The target was a DUF1934 domain-containing protein from Lactobacillus.

Target sequence: MKKEDRVKVLEIDSETGIETKYLLNSYKFIAEEIEDKYFYIDTFSVCGQNYDVIYRDENKSIFVAHPKVSLINSKGKELLYGSRFIFSRSTNPRKSDYQISLSNEDIKILKSRIKFHLDNKTGRTNIIIKVSQKKKI

Starting binder sequence: SVEVTVDLTDLSADAAPAQIFNRIYRAIKRARRESGEDDVELKLSKRSLRHFDEAGRGKEIAEIVNHIVEKFGLNDADVYAGN

Computed backbone of the complex, before any changes:
């Protein structure tokens, strides 16, 4: 598969919401977008399709004062949380250090699993996306 | 513990820090999953260490490894002891 110069992704940000955007397809520019050179890429399944999820490690205590995005499984368990997640199509990590664009159908699938949840105690709106783990962790 | 040796010599000496970090991160995750052991002994190949040291990036590699050690709670960072 040929590396795309720009990659179509879905970004979910706790402050700015959900955005489909094109990123330059290099780890340098992805690091700039996620605002951390120590970002992680893990694979999750949504509606039978595999997606790469790009995120940074964040201290849980910041979400006392700030809204968060949570990746939650079908049983309601929080698998990941953070301020920003970037979704792209899953790749074989042994063969490529680049991302693959979401199709329009991928974006529709991902958006169908997003919910906004008002936290009554803080008045903040959190974002939840339901995913499944393809790999046992 | 399970030993993981990571070779980074196929990366450019100018590779972004995130690329180096993710190569190591993924290797450790794979080793844990395949072995069933969380206790991992991380090593970078001597060629990888030399590759980046010759580019003046030795200190940066140390910082990346330290972050990996903290992230995974690794007990041993003797990656730098192999001369």
């Amino acid at each position: 598969m040929k590396k795309e110069d720009r990659v179509k992704v879905l970004e979910i940000d706790s402050e700015t919401g959900i955005e489909t955007k094109y990123l330059l397809n290099s780890y340098k520019f992805i690091a700039e977008e996620i605002e951390d050179k120590y970002f992680y890429i893990d694979t999750f399944s949504v509606c039978g399709q595999n997606y790469d999820v790009i995120y940074r490690d964040e201290n849980k205590s910041i979400f006392v004062a700030h809204p968060k995005v949570s990746l939650i499984n079908s049983k309601g368990k929080e698998l990941l949380y953070g301020s920003r997640f970037i979704f792209s199509r899953s790749t074989n990590p042994r063969k490529s250090d680049y991302q693959i664009s979401l199709s329009n159908e991928d974006i529709k699938i991902l958006k169908s699993r997003i919910k906004f949840h008002l936290d009554n105690k803080t008045g903040r709106t959190n974002i939840i996306i339901k995913v499944s783990q393809k790999k046992k962790i | 513990s399970v030993e993981v040796t990571v070779d980074l010599t196929d990366l450019s000496a100018d590779a972004a820090p995130a690329q180096i970090f993710n190569r190591i991160y993924r290797a450790i995750k794979r080793a844990r999953r395949e072995s069933g052991e969380d206790d991992v002994e991380l090593k970078l190949s001597k060629r990888s260490l030399r590759h980046f040291d010759e580019a003046g990036r030795g200190k940066e590699i140390a910082e990346i490894v330290n972050h990996i050690v903290e992230k995974f709670g690794l007990n041993d960072a003797d990656v730098y002891a192999g001369n």

All structures and outcomes described here are computational predictions, not experimental measurements.

## Variant 1: R23K and K29N

Substituting R23K and K29N in the binder's first helix gave a variant predicted to bind worse than the starting design, which remained the template. R23 had formed a salt bridge with target D97, and K29 another with target D42. Lysine preserves the first charge, but asparagine removes the second, a plausible cost. The variant had no reliable pose in which to check this.

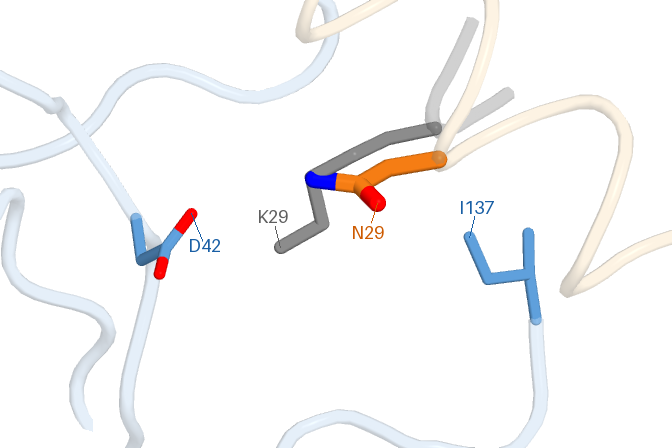
K29N near target D42 and I137, with the old side chain gray, the new one orange and target residues blue. In every panel, a dashed line is a polar contact in that particular model; some don't hold up in repeat predictions, and the text doesn't count them.

## Variant 2: A18Y and H67Y

With A18Y and H67Y, predicted binding was far worse. A18, in helix 1, had nestled against target Y27, K37 and F39, while H67, in helix 3, lay against target Y38. The new binding geometry was uncertain, but a tyrosine may simply be too large for alanine's place.

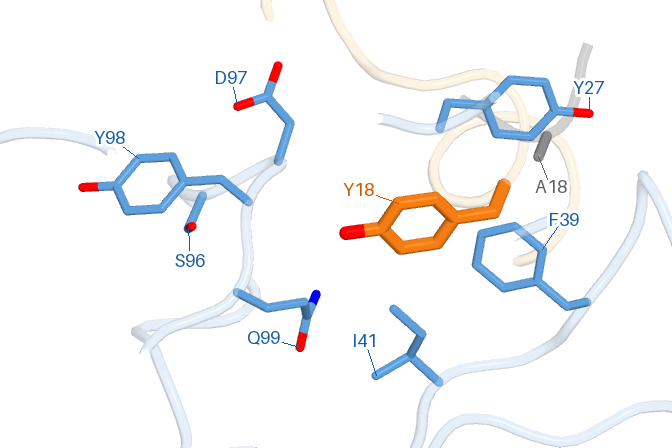
A18Y with target Y27, F39, I41 and D97.

## Variant 3: A18V and F21Y

The A18V and F21Y variant was predicted to bind far worse and could not be placed confidently. F21, in helix 1, had packed against target Y38 and Y40. Both substitutions are modest, yet either valine's branch or tyrosine's hydroxyl could have crowded a close fit.

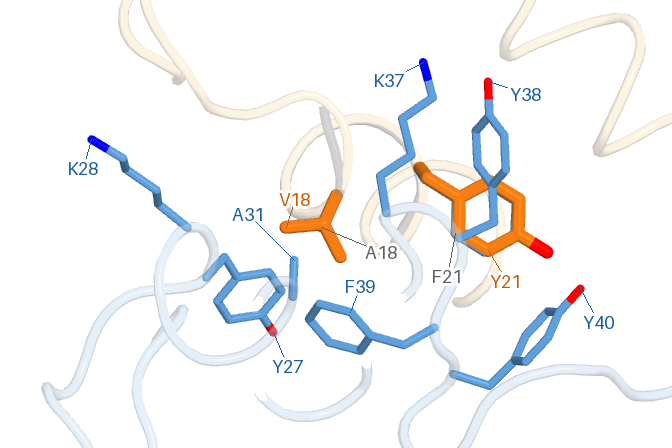
A18V and F21Y, overlaid on the template's pose, with target Y27 and K37 to Y40.

## Variant 4: R30K and E34S

R30K and E34S, both in helix 1, left predicted binding about the same, and the template was kept. R30 had rested against target R94 despite their shared positive charge, and E34 had only grazed it. Neither replacement made a lasting contact, suggesting that these interactions contributed little overall.

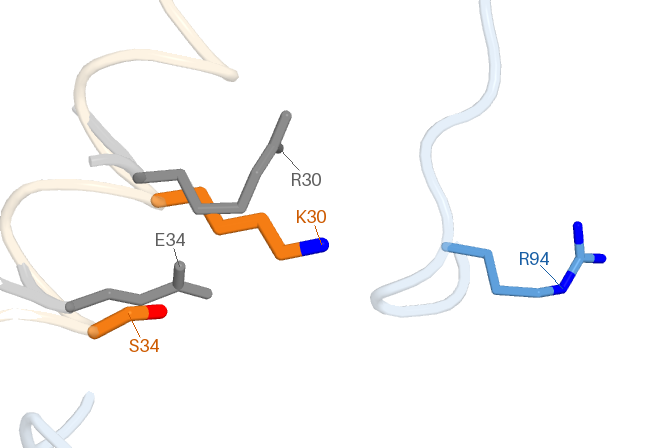
R30K and E34S with target R94.

## Variant 5: P17K and K71V

Combining P17K with K71V worsened predicted binding and left the pose unresolved. P17, at the start of helix 1, had touched target K37, so lysine there risked charge repulsion. K71, in helix 3, had packed against target Y40 and paired with target D57, a salt bridge that valine cannot make.

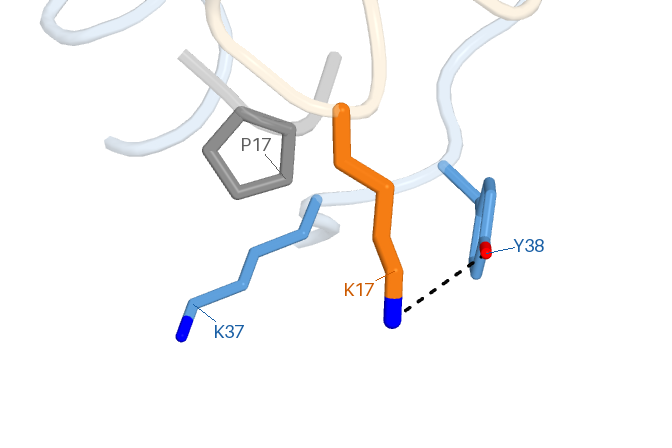
P17K with target K37 and Y38.

## Variant 6: F21A and H67F

F21A with H67F was predicted to bind far worse, with no dependable pose. Both original residues had contacted target Y38, and F21 also covered target Y40. Alanine probably left too little side chain against these rings, although H67F may have contributed.

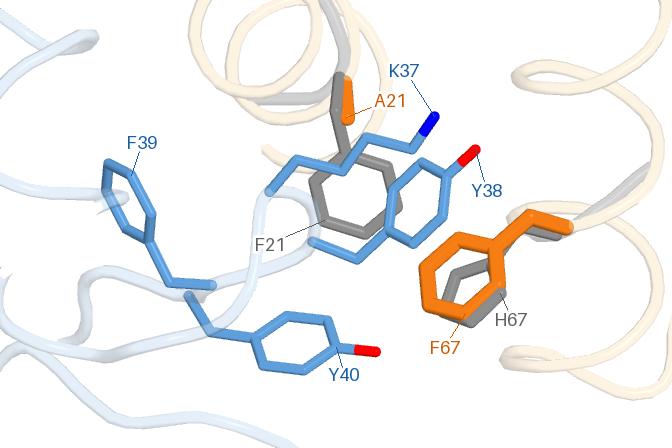
F21A and H67F, overlaid on the template's pose, with target K37 to Y40.

## Variant 7: R30T and H67M

Predicted binding was essentially unchanged by R30T and H67M, so neither was retained. T30 gave up the contact with target R94, while flexible M67 maintained packing against target Y38. Binder P17 also reached that tyrosine, and binder A18 gained a backbone-to-backbone hydrogen bond with target K37, without a net benefit.

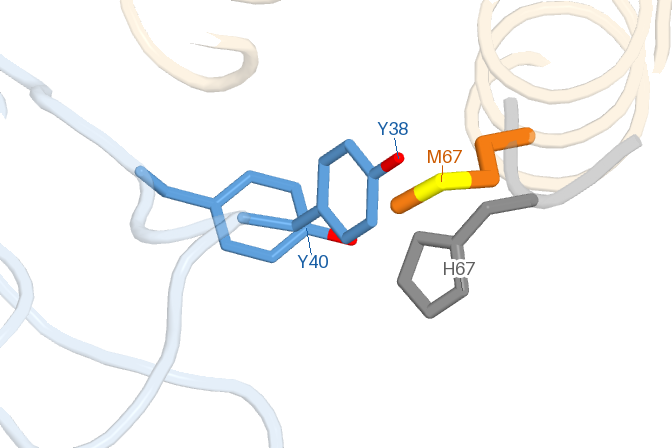
H67M with target Y38 and Y40.

## Variant 8: A18K and Y25F

A18K and Y25F produced far worse predicted binding and an uncertain pose. Lysine put a long, positive side chain where alanine had fitted beside target K37. Y25, in helix 1, had packed against target Y40 and hydrogen-bonded to target D42; phenylalanine keeps the ring but lacks the hydroxyl. Either change could explain the loss.

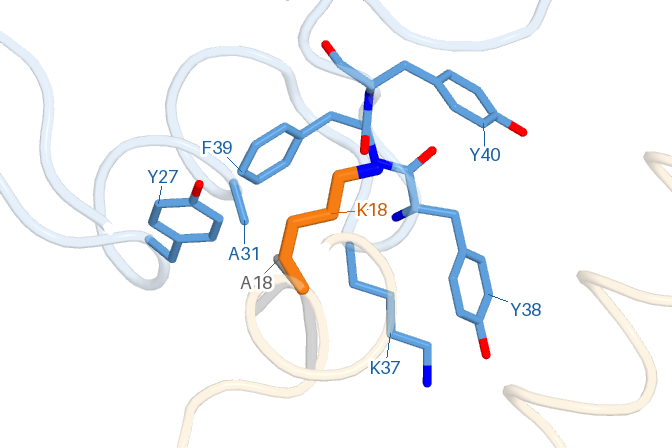
A18K, overlaid on the template's pose, with target Y27, A31 and K37 to Y40.

## Variant 9: L11K and R30G

The variant carrying L11K and R30G was predicted to bind worse. L11, in a loop, had only brushed target D97, and R30's contact with target R94 had already appeared dispensable. With no reliable new pose, the contacts offered no explanation, though glycine can destabilize a helix.

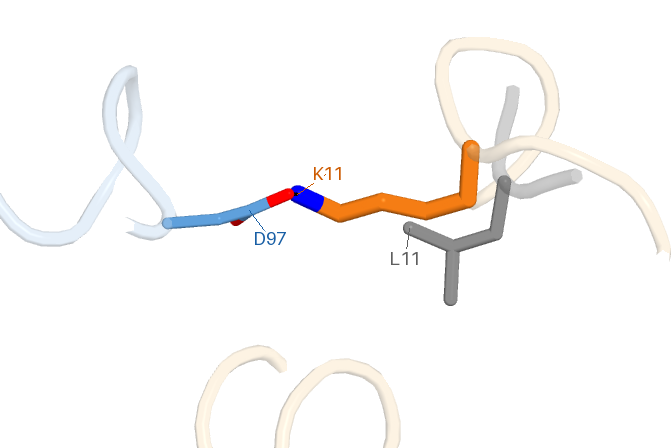
L11K with target D97.

## Variant 10: L11R and E63W

L11R and E63W together also lowered predicted binding. L11 and E63, the latter in helix 3, had made only marginal contact with target D97 and Y38, respectively. Arginine and tryptophan might suit those partners chemically, but no convincing pose emerged and the cause remained unclear.

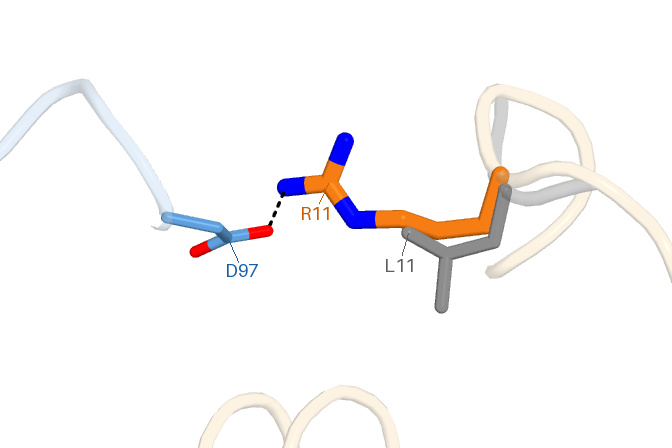
L11R with target D97.

## Variant 11: F21E and K71L

Introducing F21E and K71L made predicted binding far worse and the pose doubtful. Glutamate brought a charge to where F21 had packed against target Y38 and Y40, and leucine could not replace K71's salt bridge to target D57. Both were plausible penalties.

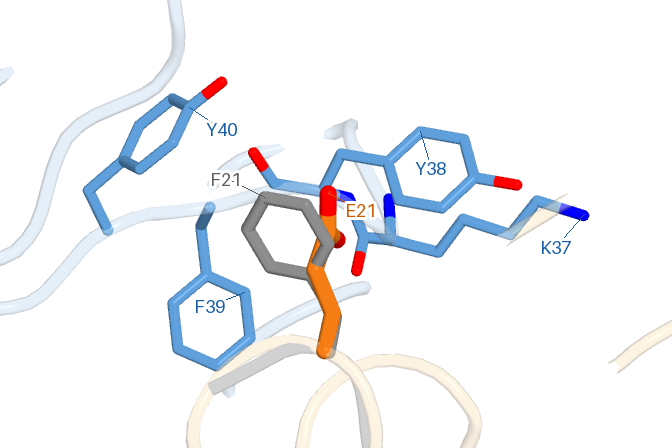
F21E, overlaid on the template's pose, with target K37 to Y40.

## Variant 12: Q19E and F21H

With Q19E and F21H, the binder was predicted to bind about as well as the template, which stayed in place. Q19, in helix 1, had packed against target Y27 and hydrogen-bonded to target D97; E19 lost the bond and scarcely reached the ring. H21 still packed against target Y38 and Y40, suggesting that a smaller ring could serve.

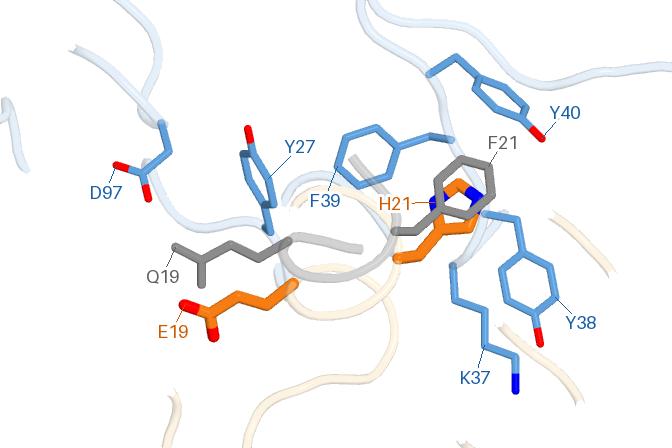
Q19E and F21H with target Y27, K37 to Y40 and D97.

## Variant 13: A18Y and R26F

A18Y paired with R26F was predicted to bind worse, without a well-defined pose. Besides the possible crowding at binder position 18, phenylalanine removed polar chemistry from helix 1. R26 had touched target P93, hydrogen-bonded to target Y27 and formed a salt bridge with target D97.

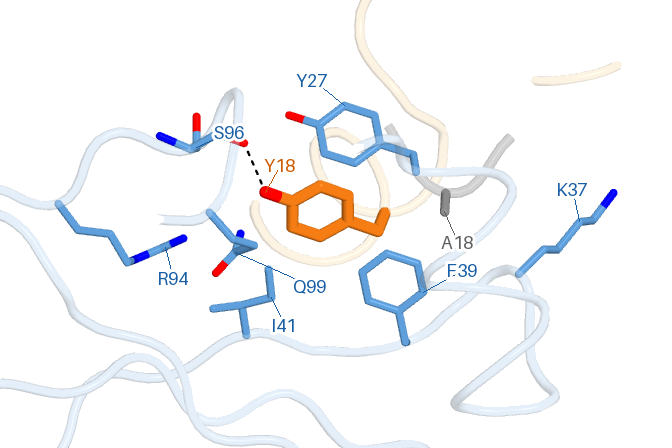
A18Y with target Y27, K37, F39 and I41.

## Variant 14: R23L and K71E

Predicted binding worsened with R23L and K71E. The original residues had formed salt bridges with target D97 and D57, respectively. Leucine removed one positive charge and glutamate reversed the other, likely a poor match for these aspartates, though the new pose was too uncertain to confirm it.

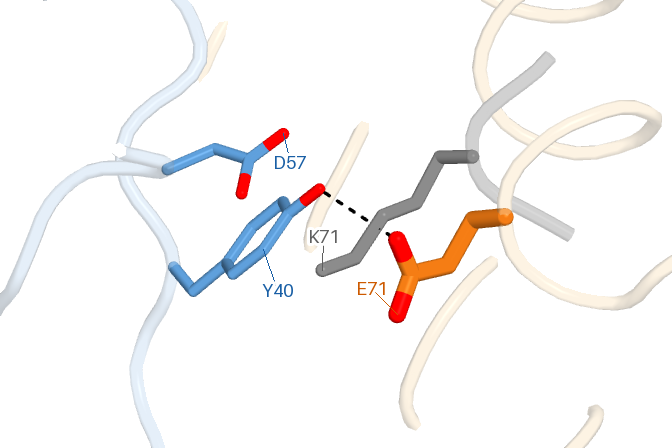
K71E with target Y40 and D57.

## Variant 15: R32I and H67R

The R32I and H67R variant was predicted to bind far better and became the template. Position 32, in helix 1, made no persistent target contact before or after. R67 packed against target Y38 as histidine had, and arginine's flat, positive end can interact favorably with an aromatic ring.

Binder N22 gained packing against target I41, while binder R26 lost its salt bridge to target D97. The added P17 and A18 contacts of variant 7 also returned, so those alone were unlikely to explain the gain. H67R was the more direct candidate, but its effect was not separated from that of R32I.

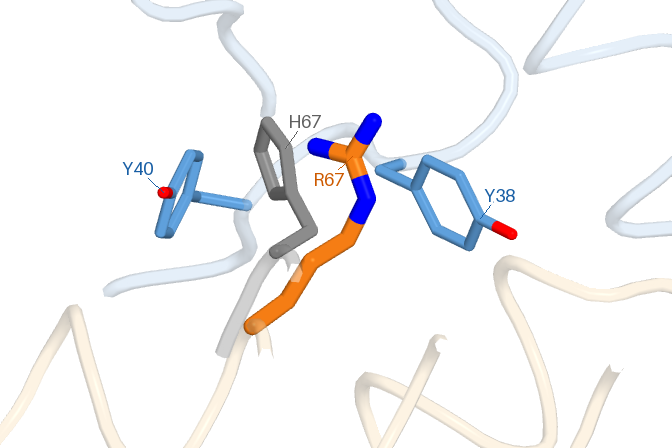
H67R with target Y38 and Y40.

## Variant 16: Q19F and R33W

Adding Q19F and R33W to the new template worsened predicted binding, and both were dropped. F19 kept glutamine's packing against target Y27 and D97 but lost the hydrogen bond to the latter. In helix 1, R33 had skimmed target K135 and I137, whereas W33 packed against target K134 and K136. Binder R26 switched its hydrogen bond from target T43 to T91. The added aromatic bulk brought no net advantage.

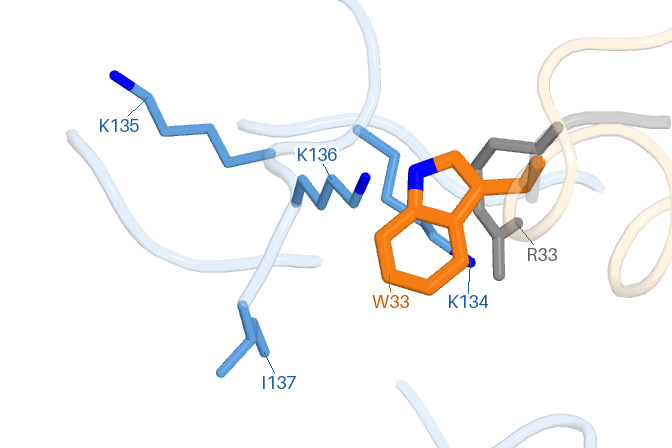
R33W with target K134 to I137.

## Variant 17: Q19E and F21L

Q19E combined with F21L was predicted to bind far better, making this variant the template. L21 preserved packing against target Y38 and Y40. E19 stayed against target Y27 but traded the hydrogen bond with target D97 for an unfavorable pairing of negative charges. Binder P17 gained packing against target K37, N22 packed against target Y40, and Y25 hydrogen-bonded to target Y55. Binder R26 lost contacts with target I41, T43 and D52.

The smaller leucine may have let the helix settle more closely. However, Q19E had previously appeared only with F21H and on another template, so neither substitution could be credited alone.

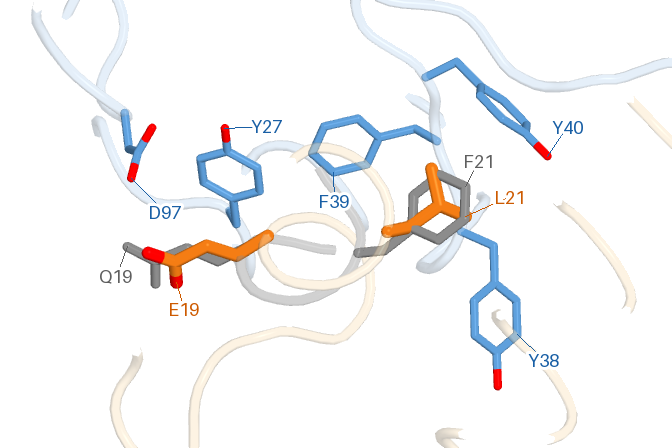
Q19E and F21L with target Y27, Y38 to Y40 and D97.

## Variant 18: P17K and K29E

P17K with K29E was predicted to bind far worse and was not adopted. P17 had packed against target K37 and Y38, and K29 had paired with target D42. Each substitution would place like charges together, a likely cause, although no trustworthy pose was obtained.

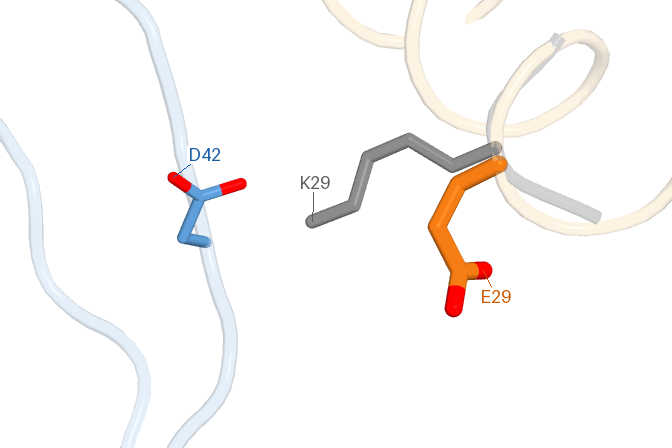
K29E, overlaid on the template's pose, with target D42.

## What the predictions favor

Variant 17 was the best design overall, carrying Q19E, F21L, R32I and H67R. It had a confidently modelled interface and was predicted to bind far better than the starting design.

Final binder sequence: SVEVTVDLTDLSADAAPAEILNRIYRAIKRAIRESGEDDVELKLSKRSLRHFDEAGRGKEIAEIVNRIVEKFGLNDADVYAGN

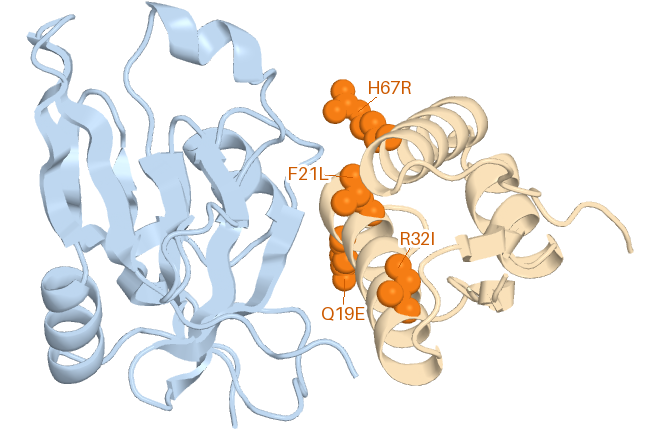
The final complex, with the target pale blue, the binder pale orange and side chains that differ from the start as orange spheres.

The predictions favored close packing around target Y27, Y38, F39 and Y40. On the binder, this meant proline at 17, a small alanine at 18, a medium-sized hydrophobic side chain at 21 and arginine at 67, with E63 and I64 also meeting target Y38. Binder N22 hydrogen-bonded to the backbone of target F39 and I41, and Y25's hydroxyl reached target D42 and Y55.

Around this core, the final model paired positive binder residues with target aspartates: R23 and R26 with D97, K29 with D42, and K71 with D57. Binder position 19 tolerated glutamate nearby, and position 30 accepted lysine or threonine.

Because substitutions came in pairs, the cautions are inferences. The predictions argued against enlarging binder position 18, placing lysine at 17, using alanine, glutamate or tyrosine at 21, putting tyrosine or phenylalanine at 67, or removing the positive charges that face the target's aspartates.